Designing a nanobody against the UPF0342 protein GX532_01655

The target was the UPF0342 protein GX532_01655 from Bacillota: MIYDQAHKLARAIRASSEYRDLKAAQKQLEKNEESQKVLHDFQAKQFEIQTLQMLGQEVSLEKKEEFEKMSEVLQFHPTVQDYLQAEYRMIKIMGDIQKIITDALGLDRFEVEE

The starting nanobody, numbered sequentially like the target, was: QVQLVESGGGLVQAGGSLRLSCAASGYTFGILNVGWYRQAPGKERELVAGIRVLSGITYYADSVKGRFTISRDNAKNTVYLQMNSLKPEDTAVYYCAAVVLFEGDTAYWGQGTQVTVSS

Computed backbone of the complex, before any changes:
């Protein structure tokens, strides 16, 4: 019974606008090598800045300004913008689902014996 | 809420290869990226390679470009770091970390695996 509900949830996710928009955006990116490079450079810079934050290191003003410039360039690349929005929305809906489950169980973390 | 377990470390001669694995379990929903980091004795932990989960876009530190390859096996919830042409300077404890897009940018770290490259 519980696994039947899990499968129903999986089908609902696949039918969602979040999933469909993500797949459509991925298709458009596959057709445009310039957009792929723009996305690559943008996400690589995000990774670098996020790493500094994770390690408690200062993000320099220079790096912040460079990232802001990259973000502004995105307005000229609607294929990349569409993908980034779809990626965020997909991650968010999955996180929201996880939170619903976690809240219902009252678990902060899983610590069951394996 | 995400548990990460590294494996594949060991002792290898310079010029050799190792393949590290980072197995994820628990609540893996919302993982944005997975990265491999390393910390040599007396040095700060540094990013070596990373992969953005949905896009598949990879990042490499300049010191490892062309020698290391990060990849993901979706069926196993595992991220790999293939390390080729190893140098003594690559000696470090290697950690994987996952960033999760829940309530901020929460990072979950593995316990680390030792890589030692002898000359």

All the structures and binding effects here were computed, and it would take experiments to confirm them.

We began with three nanobody mutations, G30Q, N33S and G35E. The glycines grazed the target's I91 and F47 respectively, while N33 lay against F47 and hydrogen-bonded to Q50. By the model, this variant was far less likely to bind. No reliable pose emerged, so the cause stayed unclear, and the starting design remained the current lead.

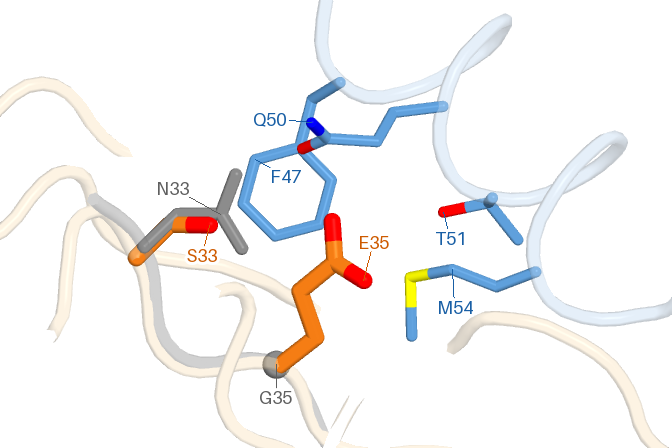
N33S and G35E laid onto the earlier pose near target F47, Q50, T51 and M54, with old side chains gray, new ones orange and target residues blue. These views use one predicted model apiece and draw its polar contacts as dashes; the text follows the consensus of the predictions, so the two can differ.

Next came G30N, D105E and A107I. G30 and D105 only brushed target I91 and Q50 respectively, and A107 rested on M54. Predicted affinity was essentially unchanged. N30 reached target G95, but E105 and I107 found no steady partner, so gains and losses may have cancelled.

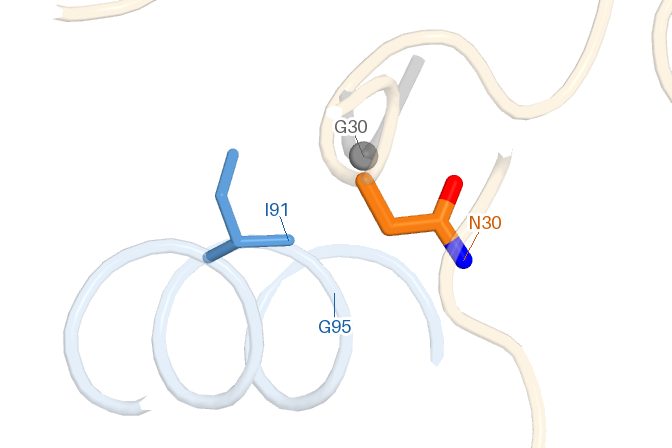
G30N beside target I91 and G95.

Round three combined F29L in CDR1, I57T in CDR2 and L101V in CDR3. On the target, F29 touched M94 and Q98, I57 touched L39 and H40, and L101 touched Y88 and I91. Predicted binding was much stronger, and this became the current lead. L29 kept its neighbors and added a backbone hydrogen bond to Q98, T57 hydrogen-bonded to Q43, and V101 also reached K92. Smaller side chains may have let the loops settle closer, though no single mutation could claim the credit.

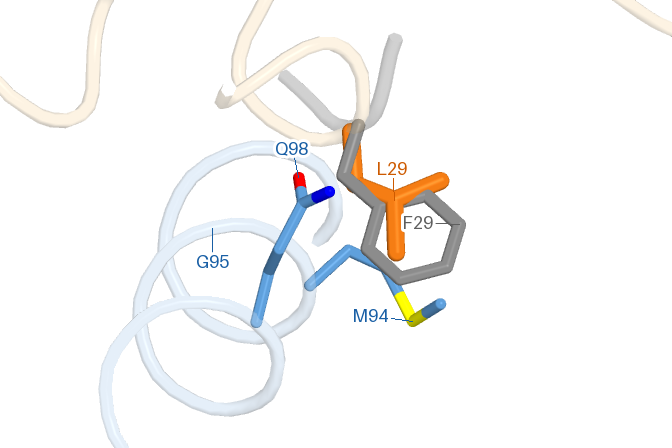
F29L with target M94, G95 and Q98.

Then we had G50R, L54H and T57N. G50 skimmed target F47, L54 nestled among L22, E87, M90 and I91, and T57 met H40 and Q43. Together they were predicted to diminish binding sharply. R50 reached Q43 and F47, but H54 retained only I91 and N57 lost the Q43 bond. A loosened CDR2 probably outweighed the arginine's contacts.

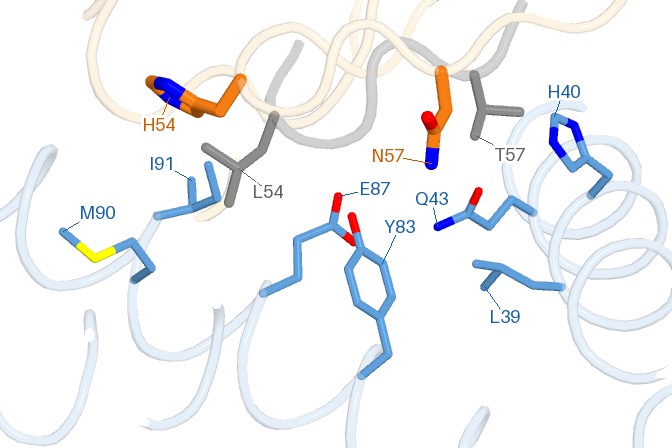
L54H and T57N near target L39, H40, Q43, Y83, E87, M90 and I91.

V101K replaced a valine that sat against target Y88, I91 and K92. Predicted affinity was much lower. The lysine managed just a glancing contact with Y88, plausibly because its positive charge was unwelcome near K92.

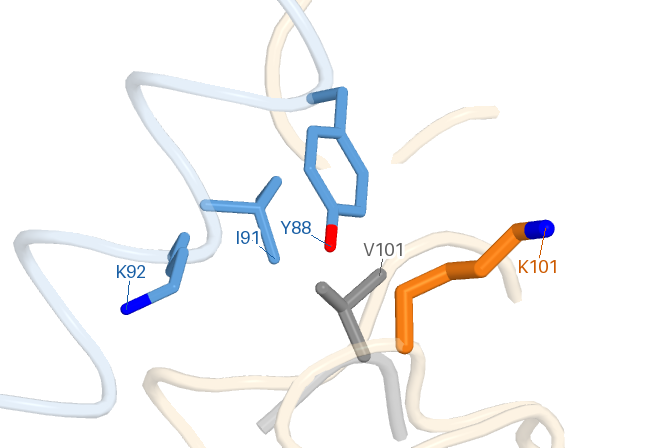
V101K with target Y88, I91 and K92.

Round six brought L29T, L54R and D105N. L29 held target M94 and Q98, L54 occupied the patch around I91, and D105 by now hydrogen-bonded to Y88. The model made binding far less likely and offered no dependable pose. Making both leucines polar may have removed too much hydrophobic contact.

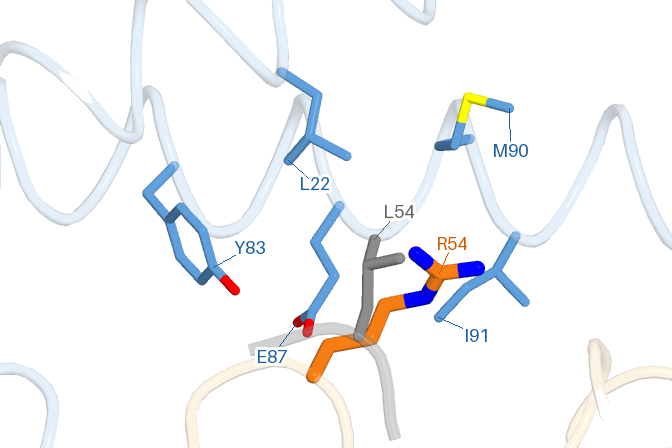
L54R near target L22, Y83, E87, M90 and I91.

With I51V, V99R and V101E, the outgoing residues were I51, at the edge of target F47, V99, on Q50 and M54, and V101, on Y88, I91 and K92. Predicted binding stayed about level. R99 hydrogen-bonded to Q50 and E101 kept I91, while some hydrogen bonds elsewhere disappeared. Glutamate may suit the vicinity of K92 better than lysine does, although the accompanying mutations blurred that comparison.

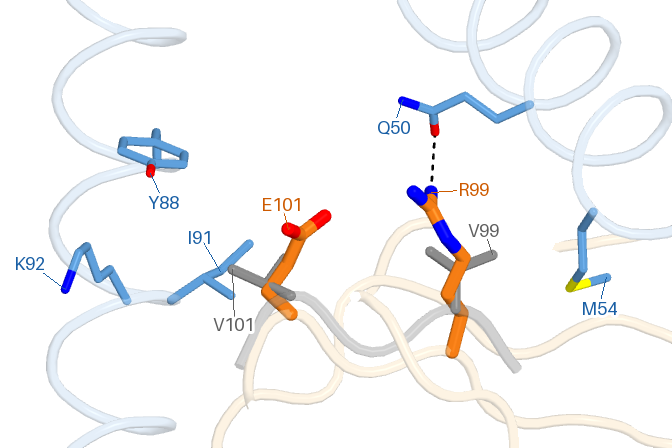
V101E and V99R with target Q50, M54, Y88, I91 and K92.

The next set was G30K, S55D and F102Y. G30 lightly met target I91, G95 and Q98, S55 hydrogen-bonded to Q43 and Y83, and F102 leaned on G95 and K99. Predicted affinity came out far lower. K30 touched G95, Y102 scarcely reached D96, and D55 bonded to Y83 but sat near the target's acidic E87. Both charge repulsion and the lost aromatic contacts could have contributed.

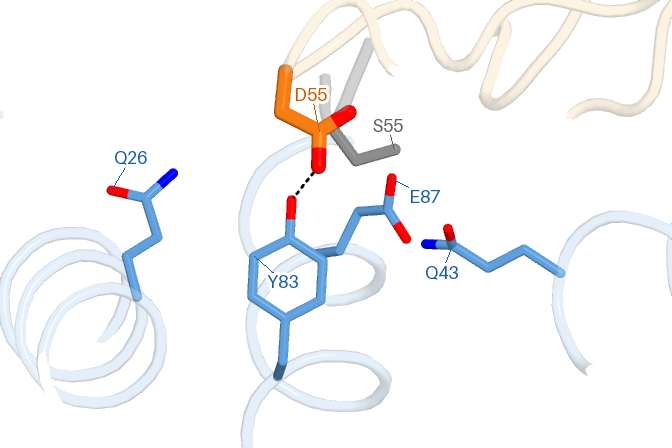
S55D near target Q26, Q43, Y83 and E87.

G26H, T28I and L29V altered three CDR1 residues whose backbones hydrogen-bonded to target Q98, with L29 also touching M94. The result was much weaker predicted binding. Those bonds vanished, V29 lost M94, and H26 and I28 turned up beside target F110. Apparently side-chain changes can undo backbone bonds by repositioning a loop.

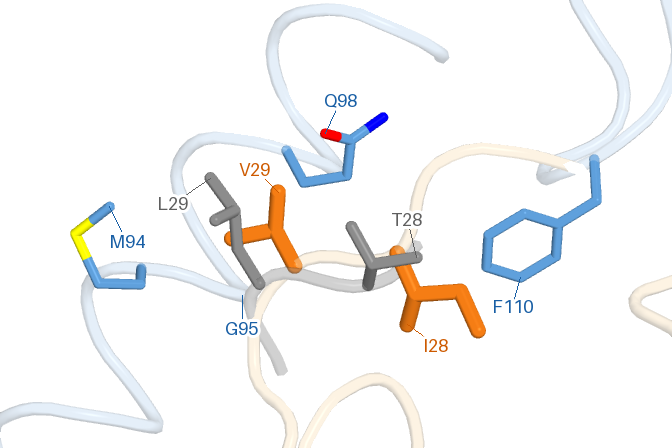
L29V and T28I with target M94, G95, Q98 and F110.

G50E came alone, at the glycine that skimmed target F47. It made little difference to predicted affinity. E50 lay against F47 and the pose shifted, with the nanobody's Y37 gaining contacts while its N33 and R52 lost hydrogen bonds. This looked like a roughly even trade.

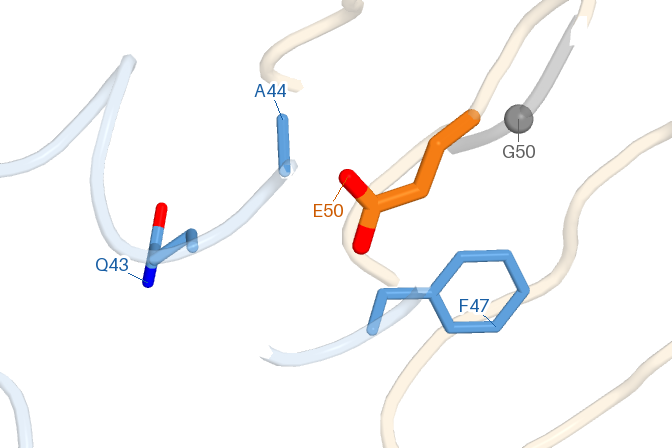
G50E beside target Q43, A44 and F47.

S55R took away the serine bonded to target Q43 and Y83. By the model, binding was about as likely as before. Arginine still rested on Y83, though neither it nor the nanobody's T57 bonded to Q43. Those bonds seemed dispensable here, and a positive charge near E87 may be easier to accommodate than a negative one.

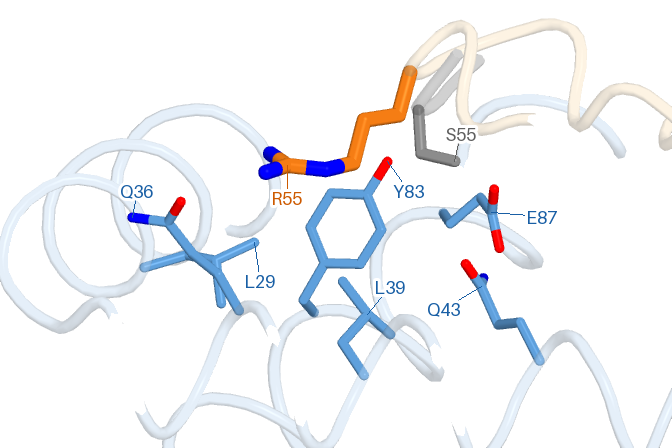
S55R with target L29, Q36, L39, Q43, Y83 and E87.

Round twelve joined L32A, V101T and D105E. L32 touched target I91, V101 spanned Y88, I91 and K92, and D105 bonded to Y88. Predicted binding was weaker. A32 had no steady contact, T101 kept only I91, and E105 met Y88 without the hydrogen bond. Thinner coverage of this patch was a plausible cause.

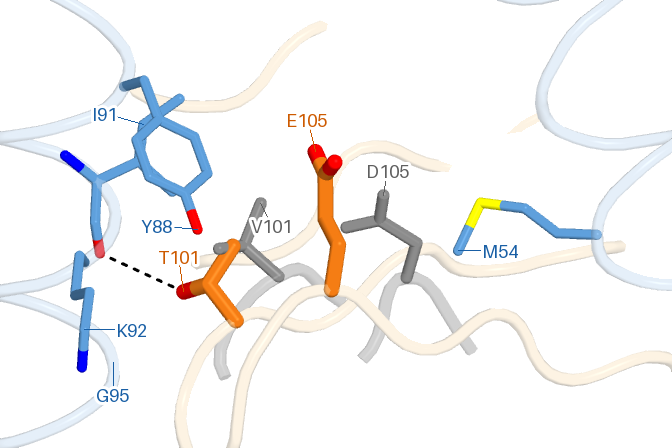
V101T and D105E near target M54, Y88, I91, K92 and G95.

L32W put a large ring system in place of that same leucine on target I91. The predicted affinity was far lower. Tryptophan touched both Y88 and I91, yet the nanobody's S55, T57 and Y59 all lost contacts. Its bulk may have levered CDR2 out of position.

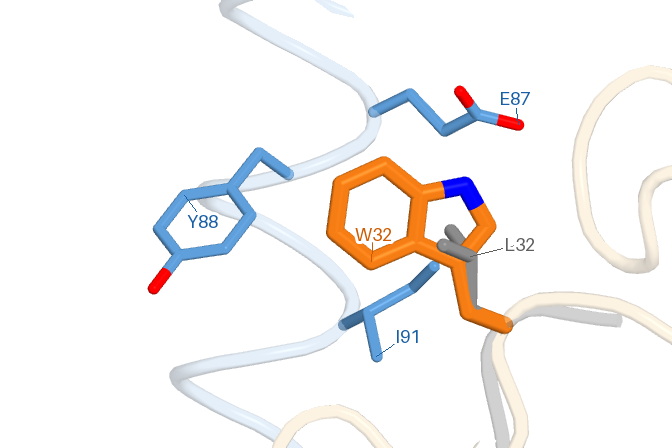
L32W with target E87, Y88 and I91.

L29R exchanged the leucine lying on target M94 and Q98. This was predicted to diminish binding greatly. Arginine preserved the backbone bond to Q98 but left M94 and came close to K99. A hydrophobic contact had seemingly been swapped for repulsion between positive charges.

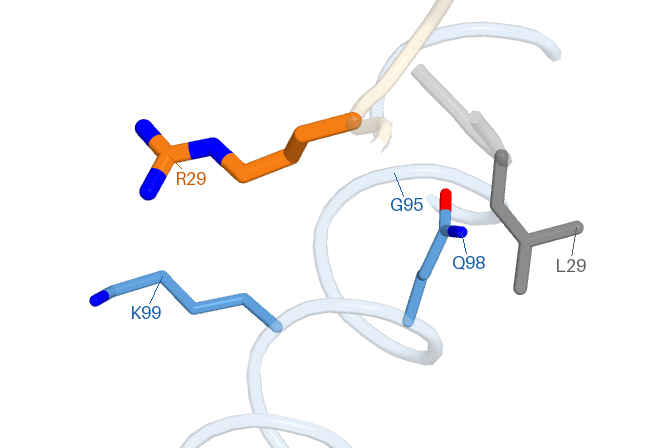
L29R near target G95, Q98 and K99, with the old binder laid onto the new pose.

We then saw G50R, L54E and Y59F. G50 bordered target F47, L54 sat in its largely hydrophobic patch, and Y59 covered A44, F47 and E48. Binding was predicted to be much weaker. R50 again met Q43 and F47, F59 kept only A44, and E54 lost M90 and I91 while remaining beside E87. That acidic pairing was one suspect, as was the arginine shared with round four.

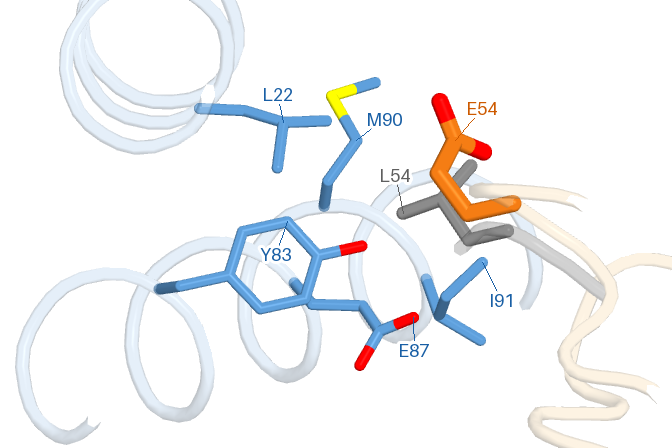
L54E among target L22, Y83, E87, M90 and I91.

L54G simply removed the side chain that touched target L22, E87, M90 and I91. Predicted affinity was lower. New backbone hydrogen bonds formed, including one from G54 to target Y83, but apparently could not make up for the leucine's packing.

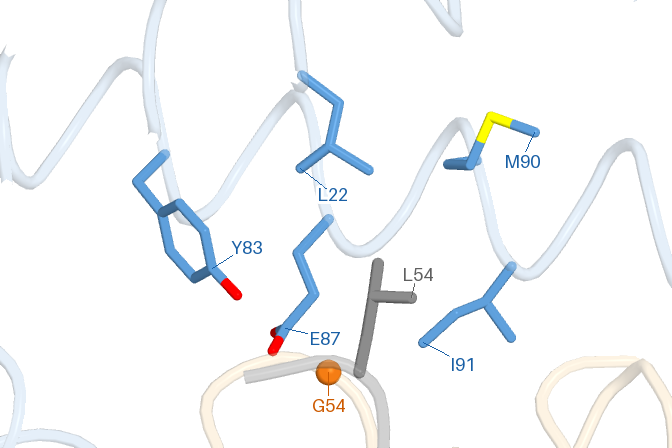
L54G with target L22, Y83, E87, M90 and I91.

R52Y changed a CDR2 arginine that touched target Q43, hydrogen-bonded to Q46 and formed a salt bridge with E87. The mutation was predicted to boost binding, and the variant became the current lead. Tyrosine retained a bond to Q46, added one to the backbone of Q43 and lay against F47, while the nanobody's L32 picked up E87. An aromatic ring with a hydroxyl probably suited this mixed surface better than the salt bridge had.

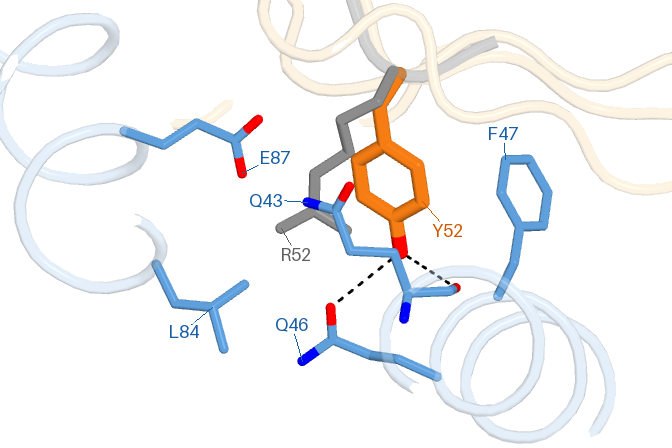
R52Y with target Q43, Q46, F47, L84 and E87.

I31W, G50P and A97I enlarged residues that made only faint contact with target I91, F47 and M54 respectively. By the model, the variant was less likely to bind. W31 reached M90 and M94, P50 met F47, and I97 touched F47, T51 and L55. However, the pose shifted and the nanobody's G26 and T28 lost their bonds to Q98, so the added bulk may have displaced CDR1.

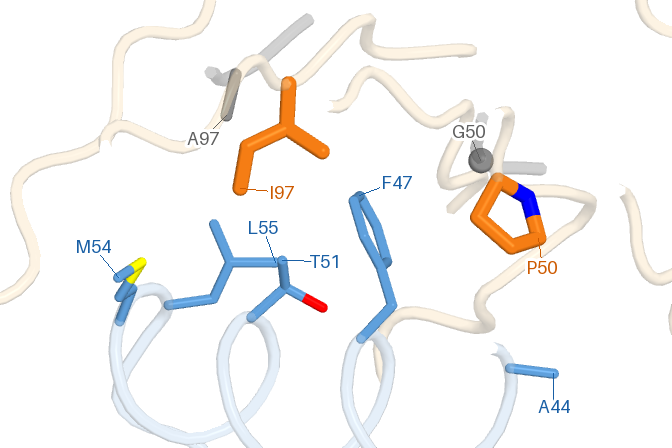
A97I and G50P near target A44, F47, T51, M54 and L55.

Another round combined Y27R, N33R and D105L. Y27 lay along target K99 and T102 and bonded to D103, N33 met F47 and Q50, and D105 bonded to Y88. Predicted binding was far weaker. R27 touched only Q98, R33 retained a Q50 bond, and L105 moved to Q50 and Q53. The nanobody's T28 and L29 also lost their bonds to Q98, again suggesting a dislodged CDR1.

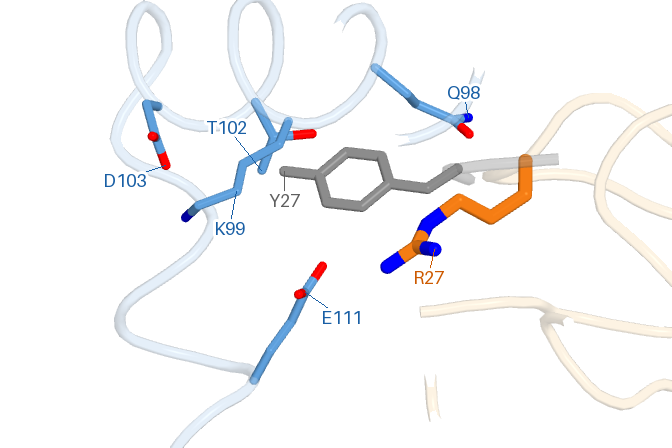
Y27R near target Q98, K99, T102, D103 and E111.

The best design overall therefore carried F29L, I57T, L101V and R52Y. Its interface was confidently modelled, and its predicted affinity was much higher than at the start.

Its sequence was: QVQLVESGGGLVQAGGSLRLSCAASGYTLGILNVGWYRQAPGKERELVAGIYVLSGTTYYADSVKGRFTISRDNAKNTVYLQMNSLKPEDTAVYYCAAVVVFEGDTAYWGQGTQVTVSS

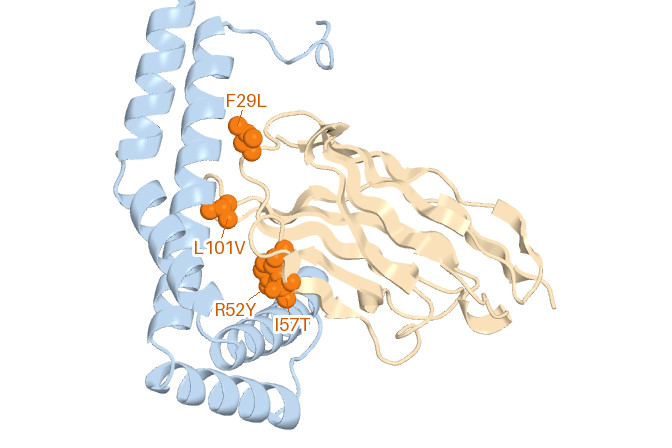
The whole final complex, with the target pale blue, the nanobody pale orange and the side chains that differ from the start as orange spheres.

So what did this mostly helical surface want? The predictions favored a CDR1 whose backbone at 26, 28 and 29 bonded to target Q98, with leucine at 29 against M94 and tyrosine at 27 along K99 and T102. Around target I91, they favored moderately sized hydrophobic side chains, namely the nanobody's L32, L54 and V101, although glutamate at 101 was tolerated in one combination. Near target Q43 and F47, they favored tyrosine at 52, accompanied by threonine at 57. The nanobody's framework residues Y37, R45, L47 and W109 completed the interface over target F47, T51, M54 and L55.

The predictions argued against positive charge at nanobody positions 29 and 101, near the target's lysines, against tryptophan at 32, and against stripping the side chain from 54. Less certainly, they disfavored acidic residues at 54 and 55, beside target E87. Throughout, extra contacts at one position offered little predicted benefit when they cost the loops their hold elsewhere.